Interviewer: How can an antibody grip a patch of the bacterial XisI protein where acidic side chains, lysine and tyrosine rings all sit close together?

The target sequence is: MDKLESYRCCIQTLLEKYAQSKFLNNEAENQLFFDPIRNHYQLMRVGWKDLERIYYTVLHFDIKDGKIWLQHNATDVDVGQELMEMGVAQEDIVLGLHPAYKRPYTGYGIA

The starting antibody Fv is: VH: QVQLVQSGAEVKKPGSSVKVSCKVSGGTYNKFTFNWVRQAPGQGLEWMGRIGSVKGKTNYAQKFQGRVTITADESTSTAYMELSSLRSEDTAVYYCARAIYNITLDIWGQGTMVTVSS VL: DIQMTQSPSSLSASVGDRVTITCQASQDIKKILNWYQHKPGKAPNLLISDAYILQTGVPSRFSGSGSGTHFTFTISSLQPEDIATYYCQHISKSLIITFGQGTKLEIK

In silico complex, binder last:
Amino acid sequence: MDKLESYRCCIQTLLEKYAQSKFLNNEAENQLFFDPIRNHYQLMRVGWKDLERIYYTVLHFDIKDGKIWLQHNATDVDVGQELMEMGVAQEDIVLGLHPAYKRPYTGYGIA
Amino acid sequence: QVQLVQSGAEVKKPGSSVKVSCKVSGGTYNKFTFNWVRQAPGQGLEWMGRIGSVKGKTNYAQKFQGRVTITADESTSTAYMELSSLRSEDTAVYYCARAIYNITLDIWGQGTMVTVSS
Amino acid sequence: DIQMTQSPSSLSASVGDRVTITCQASQDIKKILNWYQHKPGKAPNLLISDAYILQTGVPSRFSGSGSGTHFTFTISSLQPEDIATYYCQHISKSLIITFGQGTKLEIK
């Protein structure tokens, strides 16, 4: 399995794990959106809690130039550490959720 | 909500070691960088080092290199800081603090007083 | 290594006063600077990240500004509960965290 396909598998596995978590009393569902051709991967939560609309991206990853870009993270977890547990090189994880000037100070890649 | 709960106060003799714990409670999943910061009486905050939750990667402040060992146990969501060869100047309150992505220490433990005296 | 120098080291002010504390970096650190409040007997508390971003639950009388090497922290109208020591903090590209020496704020 080449590096790109390995990284696709890591992202999908991680997102599938978070999609199985239940945070609310059946008021929302987790929806997976995988585009392995364009390398866009996200998990959304969709539903209603009484009159409150539940509609937001939980996690969004892209693969660009052989690196995993974390574009959005609504969790309280450093999911980059979880990708490293699966064998992703730390320098291949780019925190797209930070402006470029902050990325050198995170220990992750800078693309 | 995530909280960091530290072990209790300690009194130590010069030349000994101390090991302070920091347990994460709350939250749904706890993958953080644990940082240790101390404050000696009349002094400012002083960063000692950090550990990430994966592969045990550590960074230490130069001042403490060789005397500090930071470890973590993922199964118990607990980080540890061990400071060896204690001196009276090591008398301080020791804090653990969470950082997501290393930059900002957003959640702090309550602090652990360590007193080093003859 | 980057050095962080706070001014003043201590400060006395009256309730209602505008208080300004500065932090000077030895090198350009962009906006990679945080401000903390440390009250006696309490853990430090993050007030401001990225030089200017006020943290959730922090009163709007607190603010920060600056970029590069010169940063300011301001309390627009000092309150009695603001008695604390205030620290700026930076992280280097080698992931070394540095605090300023602190500014002790007292009420007259």
């Amino acid at each position: 399995m080449d590096k790109l396909e390995s990284y696709r598998c890591c992202i999908q596995t991680l997102l599938e794990k978070y999609a199985q978590s239940k945070f609310l009393n059946n008021e929302a569902e987790n929806q997976l959106f995988f585009d392995p051709i364009r390398n866009h991967y996200q998990l959304m939560r969709v539903g209603w809690k009484d009159l409150e609309r539940i509609y937001y991206t939980v996690l969004h990853f892209d693969i660009k130039d052989g690196k995993i870009w974390l574009q959005h993270n609504a969790t309280d977890v450093d999911v980059g550490q979880e990708l490293m547990e699966m064998g992703v090189a730390q320098e291949d994880i780019v925190l797209g959720l930070h402006p470029a000037y902050k990325r050198p100070y995170t220990g992750y890649g800078i693309a | 909500q995530v909280q960091l709960v530290q072990s209790g106060a300690e009194v130590k003799k010069p030349g000994s070691s101390v090991k302070v714990s920091c347990k994460v409670s709350g939250g749904t999943y706890n993958k953080f960088t644990f940082n240790w910061v101390r404050q000696a009486p009349g002094q400012g905050l002083e960063w000692m080092g950090r550990i990430g939750s994966v592969k045990g990667k550590t960074n230490y402040a130069q001042k403490f290199q060789g005397r500090v060992t930071i470890t973590a146990d993922e199964s118990t969501s607990t980080a540890y800081m061990e400071l060896s060869s204690l001196r009276s100047e090591d008398t301080a309150v020791y804090y653990c603090a969470r950082a997501i992505y290393n930059i900002t220490l957003d959640i702090w433990g309550q602090g652990t007083m360590v007193t080093v005296s003859s | 290594d980057i050095q962080m120098t706070q001014s003043p080291s201590s400060l006395s002010a009256s309730v209602g006063d505008r208080v300004t504390i500065t932090c000077q970096a030895s090198q350009d650190i962009k906006k990679i600077l945080n401000w903390y409040q440390h009250k006696p007997g309490k853990a430090p508390n993050l007030l401001i990240s990225d030089a200017y971003i006020l943290q959730t639950g922090v009163p709007s009388r607190f603010s920060g500004s600056g970029s590069g090497t010169h940063f300011t922290f301001t309390i627009s109208s000092l309150q009695p509960e603001d008695i604390a020591t205030y620290y700026c903090q930076h992280i280097s590209k080698s992931l070394i965290i540095t605090f300023g020496q602190g500014t002790k704020l007292e009420i007259k």

Designer: It has to cover nonpolar surface while giving partners to the polar groups it shields from water. Every structure and outcome here is a computational prediction, not an assay result. Numbering is sequential along each chain; antibody residues carry VH or VL, and the rest are the target's.

Interviewer: What happens with VH Phe32 to Lys and VL Ile91 to Tyr?

Designer: Computed binding goes down. VH Lys32 gains a salt bridge to Asp76, and VL Tyr91 rests against Tyr105, which the isoleucine only grazes. However, VH Ile103 trades Tyr105 for His98, and VL contacts with target Tyr101 and Gly107 disappear. Those losses may outweigh the gains.

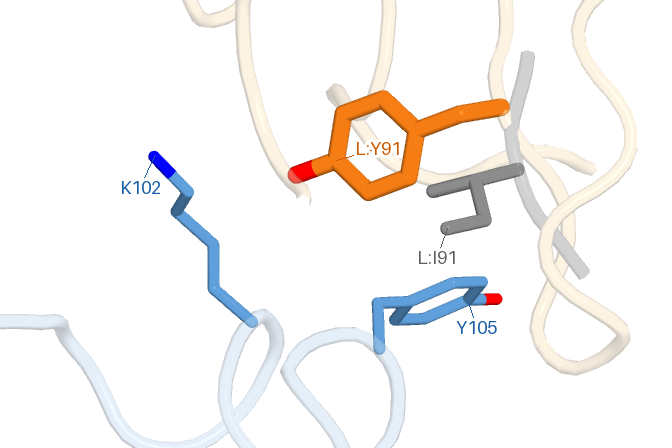
VL Ile91 to Tyr, with the old side chain gray, the new one orange, and target Lys102 and Tyr105 blue. These views use one predicted model apiece and draw its polar contacts as dashes; some don't hold up in repeat predictions, and the text doesn't count them.

Interviewer: And VH Thr28 to Ser with VL Asp50 to Tyr?

Designer: This variant also falls behind the start in the prediction. The tyrosine still touches Lys102 but cannot replace aspartate's salt bridge. The serine loses Phe23, while VL Lys30 and VL Lys31 leave target Tyr101. Either mutation could be responsible.

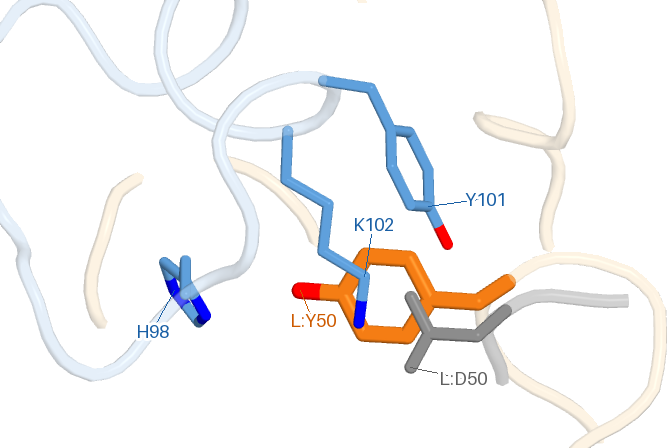
VL Asp50 to Tyr, beside target His98, Tyr101 and Lys102.

Interviewer: What about VH Thr28 to Glu with VH Tyr101 to Asn?

Designer: The pair is expected to reduce affinity. Originally, VH Thr28 touches Phe23, while VH Tyr101 lies against Leu70, Asp78 and Leu95 and hydrogen-bonds to Asn73. Losing that ring is a plausible cause, but the variant's pose is too uncertain to interpret.

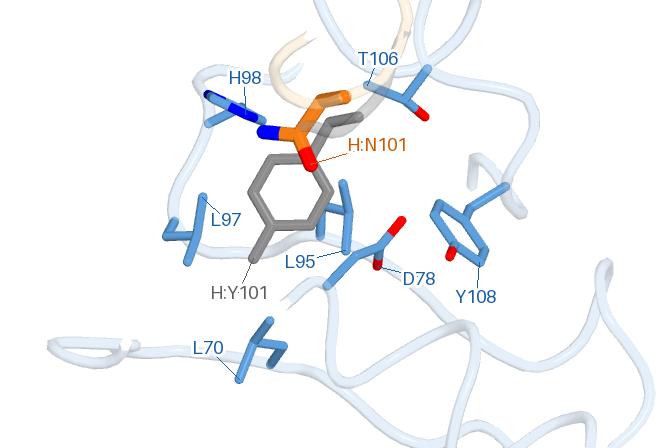
VH Tyr101 to Asn, with target residues including Leu70, Asp78 and Leu95.

Interviewer: What does VH Gly52 to Gln do?

Designer: Computed binding goes up, making this the best design so far. Glycine offers no side chain at this CDR-H2 position, whereas glutamine reaches Gln81 and Met84 on a target helix. VH Thr33 also gains a hydrogen bond to Gln81, and VH Tyr101 reaches Leu97. That apparently outweighs contacts lost at Val77 and Asp78.

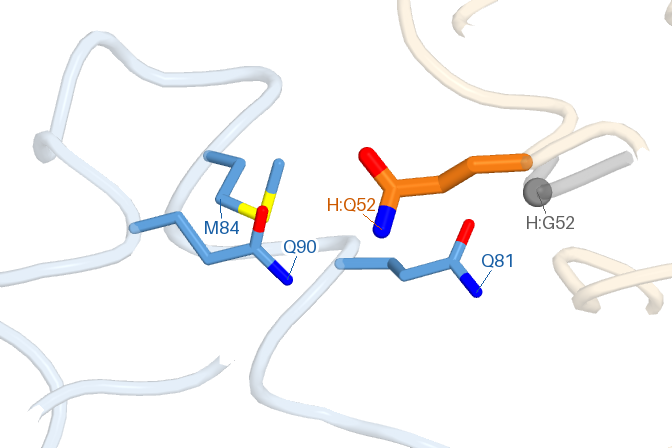
VH Gly52 to Gln, near target Gln81, Met84 and Gln90.

Interviewer: Building on that, VH Phe32 to Leu with VH Ile103 to Leu?

Designer: The prediction hardly moves, so neither is kept. VH position 32 loses its backbone hydrogen bond to Gln81. VH Leu103 gives up Lys102 but still covers Tyr105 and Thr106, as a similar nonpolar side chain might.

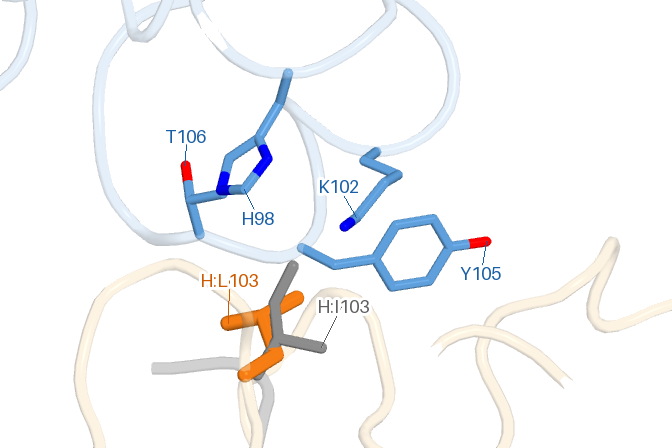
VH Ile103 to Leu, among target His98, Lys102, Tyr105 and Thr106.

Interviewer: And VH Phe32 to Leu alone?

Designer: Computed binding is again level. The backbone hydrogen bond to Gln81 gives way to a glancing contact, suggesting that neither that bond nor the ring is essential.

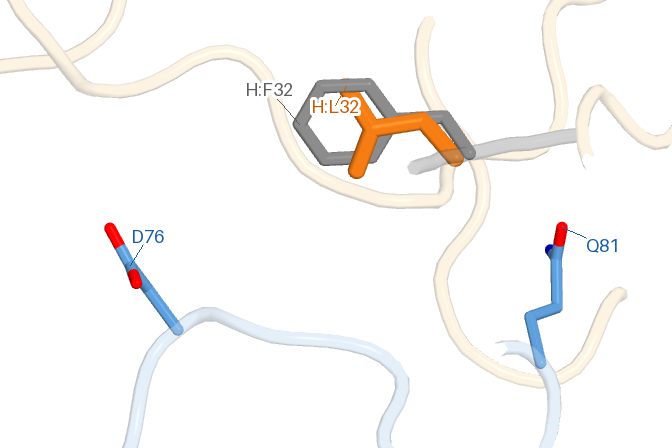
VH Phe32 to Leu, with target Asp76 and Gln81.

Interviewer: How about VH Asn102 to Phe with VH Ile103 to Arg?

Designer: Expected affinity stays about the same. Phenylalanine lies against Thr106 and Gly107 but lacks asparagine's hydrogen bond to the Thr106 backbone. Arginine replaces isoleucine's nonpolar contacts with a positive charge near Lys102. New packing, including VH Ile100 against Asp78, may offset those costs.

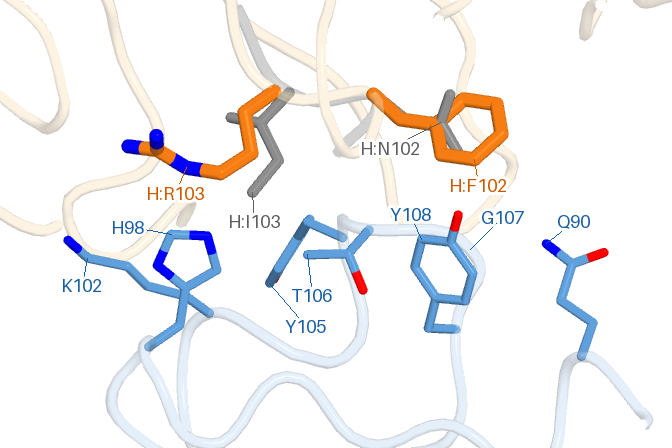
VH Asn102 to Phe and VH Ile103 to Arg, near target Lys102, Tyr105, Thr106 and Gly107.

Interviewer: What of VH Asn102 to Thr?

Designer: It ties in the prediction and is not kept. Threonine, also small and polar, preserves both the contact with Thr106 and the hydrogen bond to its backbone, which probably explains the tolerance.

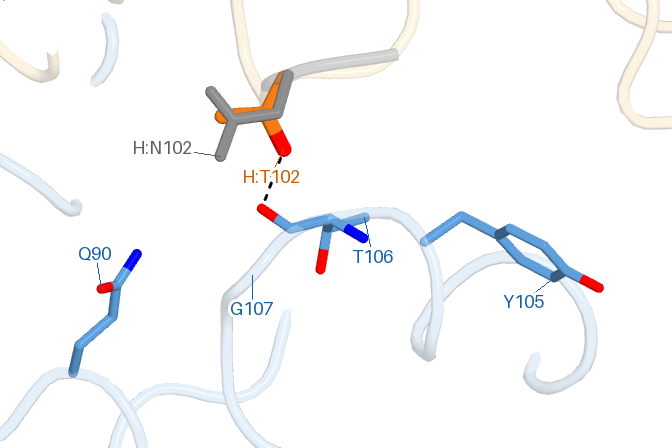
VH Asn102 to Thr, beside target Tyr105, Thr106 and Gly107.

Interviewer: And VH Phe32 to Leu with VH Thr104 to Glu?

Designer: This is expected to enhance affinity, and both mutations join the best design so far. Where threonine has no lasting contact, the CDR-H3 glutamate forms a salt bridge with Lys102. VH Leu32 retains the backbone bond to Gln81 this time, and VH Ser53 also bonds to Gln81. Since the leucine alone is neutral, the glutamate probably supplies the gain.

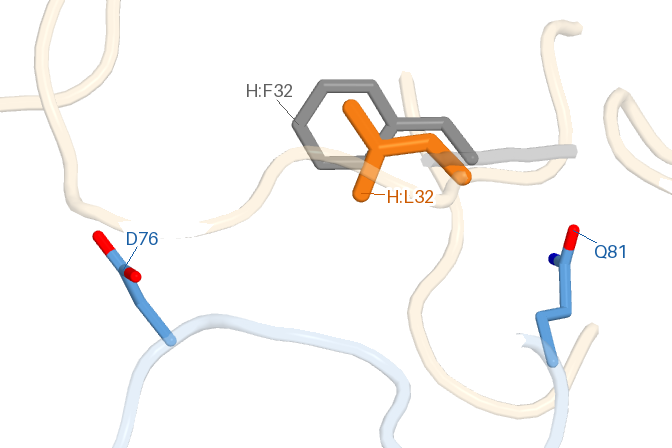
VH Phe32 to Leu, shown with target Asp76 and Gln81.

Interviewer: From there, VH Ile100 to Phe?

Designer: Computed binding holds steady. Isoleucine's contacts with Asp76 and Asp78 vanish, and the ring finds no stable partner. VH Tyr29 picks up Asp76, perhaps compensating.

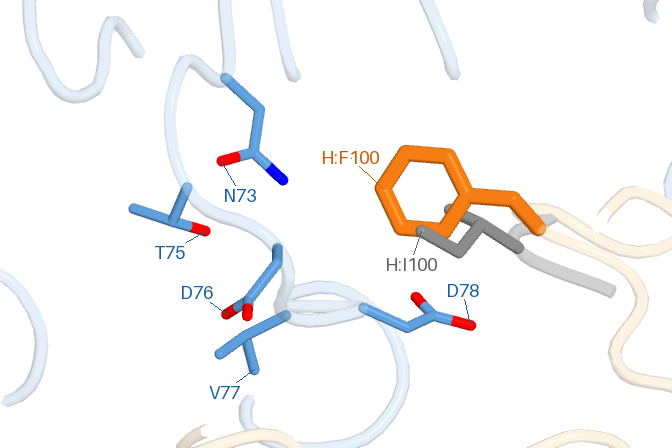
VH Ile100 to Phe, near target Asp76, Val77 and Asp78.

Interviewer: What about VL Asp50 to Gly with VL Ser92 to His?

Designer: That variant comes out behind in the prediction. Glycine gives up the packing and salt bridge with Lys102, while histidine, like serine, only brushes Tyr105. The lost charge pair is the likelier cause, consistent with the earlier tyrosine replacement, though neither variant isolates it.

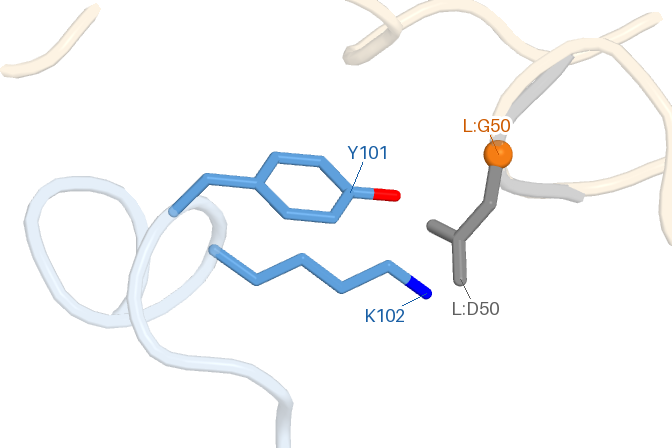
VL Asp50 to Gly, beside target Tyr101 and Lys102.

Interviewer: And VH Tyr29 to Ile?

Designer: Predicted affinity is essentially unchanged. In this design the tyrosine only skims Val77, so there seems little to lose when isoleucine makes no lasting contact.

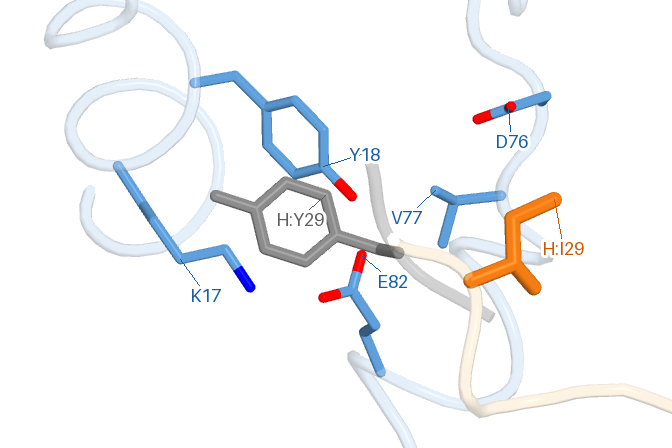
VH Tyr29 to Ile, with target residues including Asp76, Val77 and Glu82.

Interviewer: How does VH Ile100 to Phe fare with VL Ile32 to Val?

Designer: It draws level in the prediction. Phenylalanine again lets go of Asp76 and Asp78. The shorter valine loses Lys102 but still meets target Tyr101 and Tyr105, which may be sufficient, and VL Asp50 gains a hydrogen bond to target Tyr101.

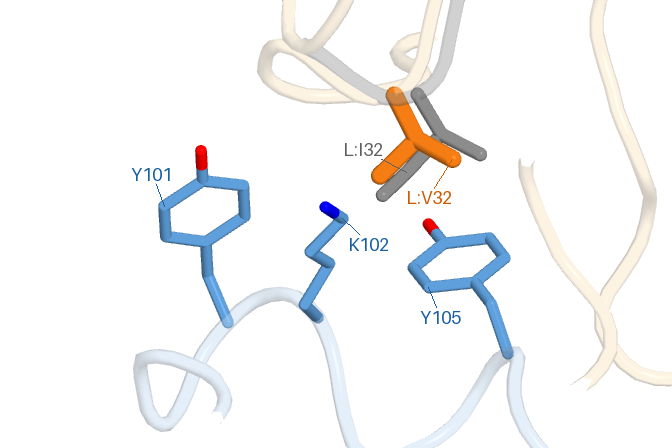
VL Ile32 to Val, among target Tyr101, Lys102 and Tyr105.

Interviewer: What does VH Arg98 to Phe do?

Designer: Computed binding goes down. At the base of CDR-H3, arginine donates a hydrogen bond to the Asp76 backbone, which a phenyl ring cannot do. The bonds from VH Leu32 and VH Ser53 to Gln81 also disappear, so arginine may help position the neighbouring loops.

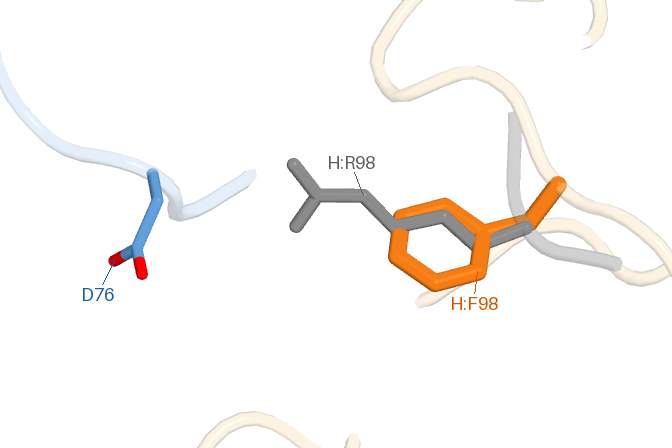
VH Arg98 to Phe, with target Asp76.

Interviewer: And VH Thr28 to Lys?

Designer: No real change in affinity is expected. By now threonine only grazes Asp76 and Val77, and lysine finds no steady partner despite that acidic neighbourhood.

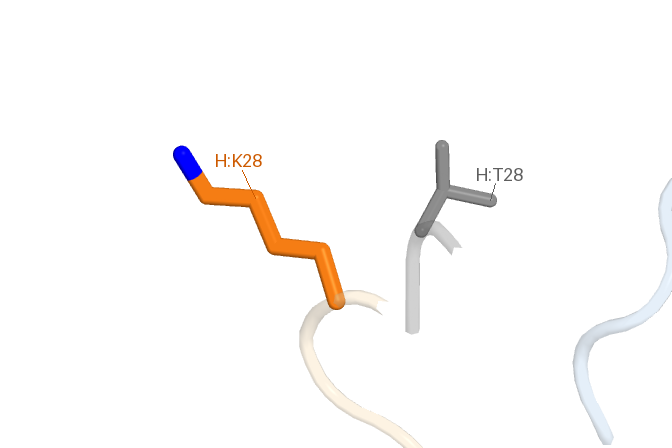
VH Thr28 to Lys, with the old binder laid onto the new pose and no target residue close enough to draw.

Interviewer: What about VH Lys55 to Leu with VH Ile100 to Phe?

Designer: Modelled binding stays about where it is. Leucine touches Met84 as lysine does, suggesting that this contact depends on hydrocarbon more than charge. Phenylalanine once more loses Asp76 and Asp78.

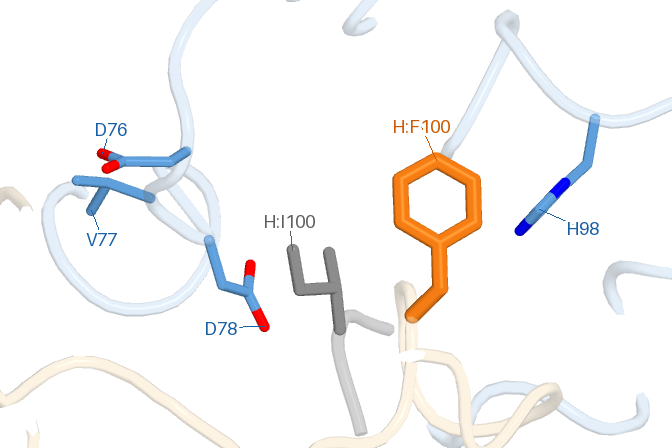
VH Ile100 to Phe, near target Asp76, Val77, Asp78 and His98.

Interviewer: And VH Thr28 to Ile with VL Ile32 to Val?

Designer: The prediction is another tie, so the best design so far stands. The VH mutation removes only marginal contacts with Asp76 and Val77, and valine again drops Lys102 while holding target Tyr101 and Tyr105.

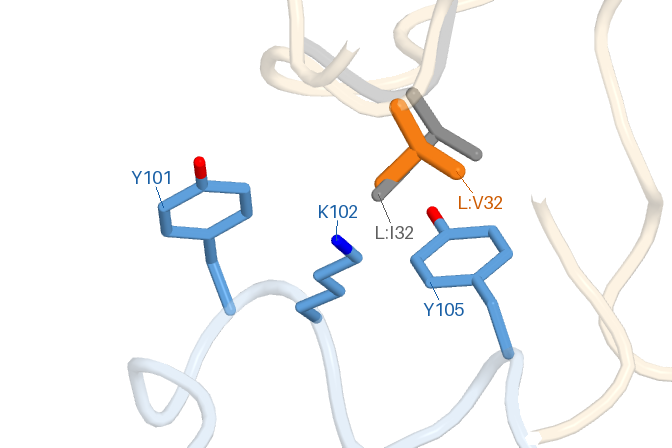
VL Ile32 to Val, beside target Tyr101, Lys102 and Tyr105.

Interviewer: What happens with VH Asn30 to Lys and VL Ile91 to Val?

Designer: The pair comes out ahead in the prediction and is kept. Their own contacts do not explain it: lysine loses asparagine's faint touch on Val77, and valine, like isoleucine, hardly reaches Tyr105. Nearby, VH Tyr29 settles against Gln81 and Glu85 and hydrogen-bonds to Glu85, while VH Leu32, VH Gln52 and VH Ser53 lose contacts with Gln81. A shift in CDR-H1 may be responsible, but neither mutation can be credited alone.

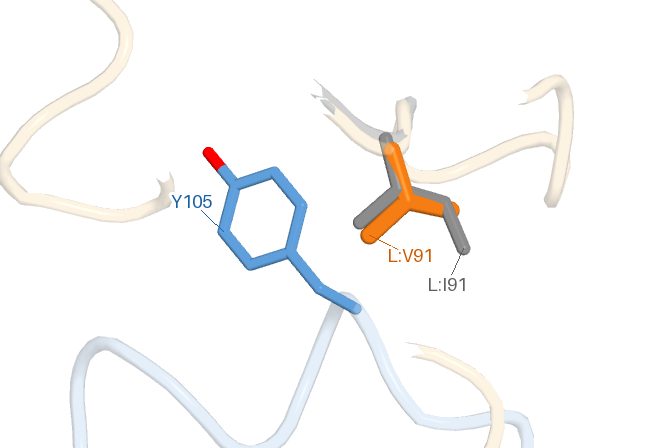
VL Ile91 to Val, with target Tyr105.

Interviewer: Which design is best overall?

Designer: That one, with computed binding far above the start. It carries VH Asn30 to Lys, VH Phe32 to Leu, VH Gly52 to Gln, VH Thr104 to Glu and VL Ile91 to Val.

Its sequence is: VH: QVQLVQSGAEVKKPGSSVKVSCKVSGGTYKKLTFNWVRQAPGQGLEWMGRIQSVKGKTNYAQKFQGRVTITADESTSTAYMELSSLRSEDTAVYYCARAIYNIELDIWGQGTMVTVSS VL: DIQMTQSPSSLSASVGDRVTITCQASQDIKKILNWYQHKPGKAPNLLISDAYILQTGVPSRFSGSGSGTHFTFTISSLQPEDIATYYCQHVSKSLIITFGQGTKLEIK

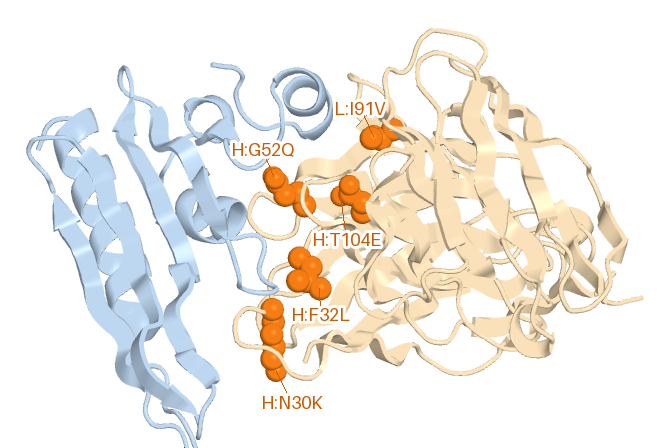
The whole final complex, with the target pale blue, the binder pale orange and side chains that differ from the start as orange spheres.

Interviewer: So what does this target want from a binder?

Designer: The predictions favor acidic partners for Lys102, supplied by VL Asp50 and VH Glu104, alongside nonpolar cover for target Tyr101 and Tyr105, where isoleucine or valine serves at VL position 32. They favor an aromatic, hydrogen-bonding VH Tyr101 near Asn73 and Leu95, and a donor such as VH Arg98 for the Asp76 backbone.

They also favor mixed polar and nonpolar contact along the helix bearing Gln81, Met84 and Glu85, finally provided by VH Tyr29, VH Lys31, VH Thr33, VH Val54 and VH Lys55. Glutamine is preferred to glycine at VH position 52, although its direct contacts do not persist.

VH positions 100 and 102 tolerate the replacements tried without a predicted gain. The changes to avoid are removing VH Arg98 and, on the less certain evidence of paired mutations, removing the charge of VL Asp50 or the ring of VH Tyr101.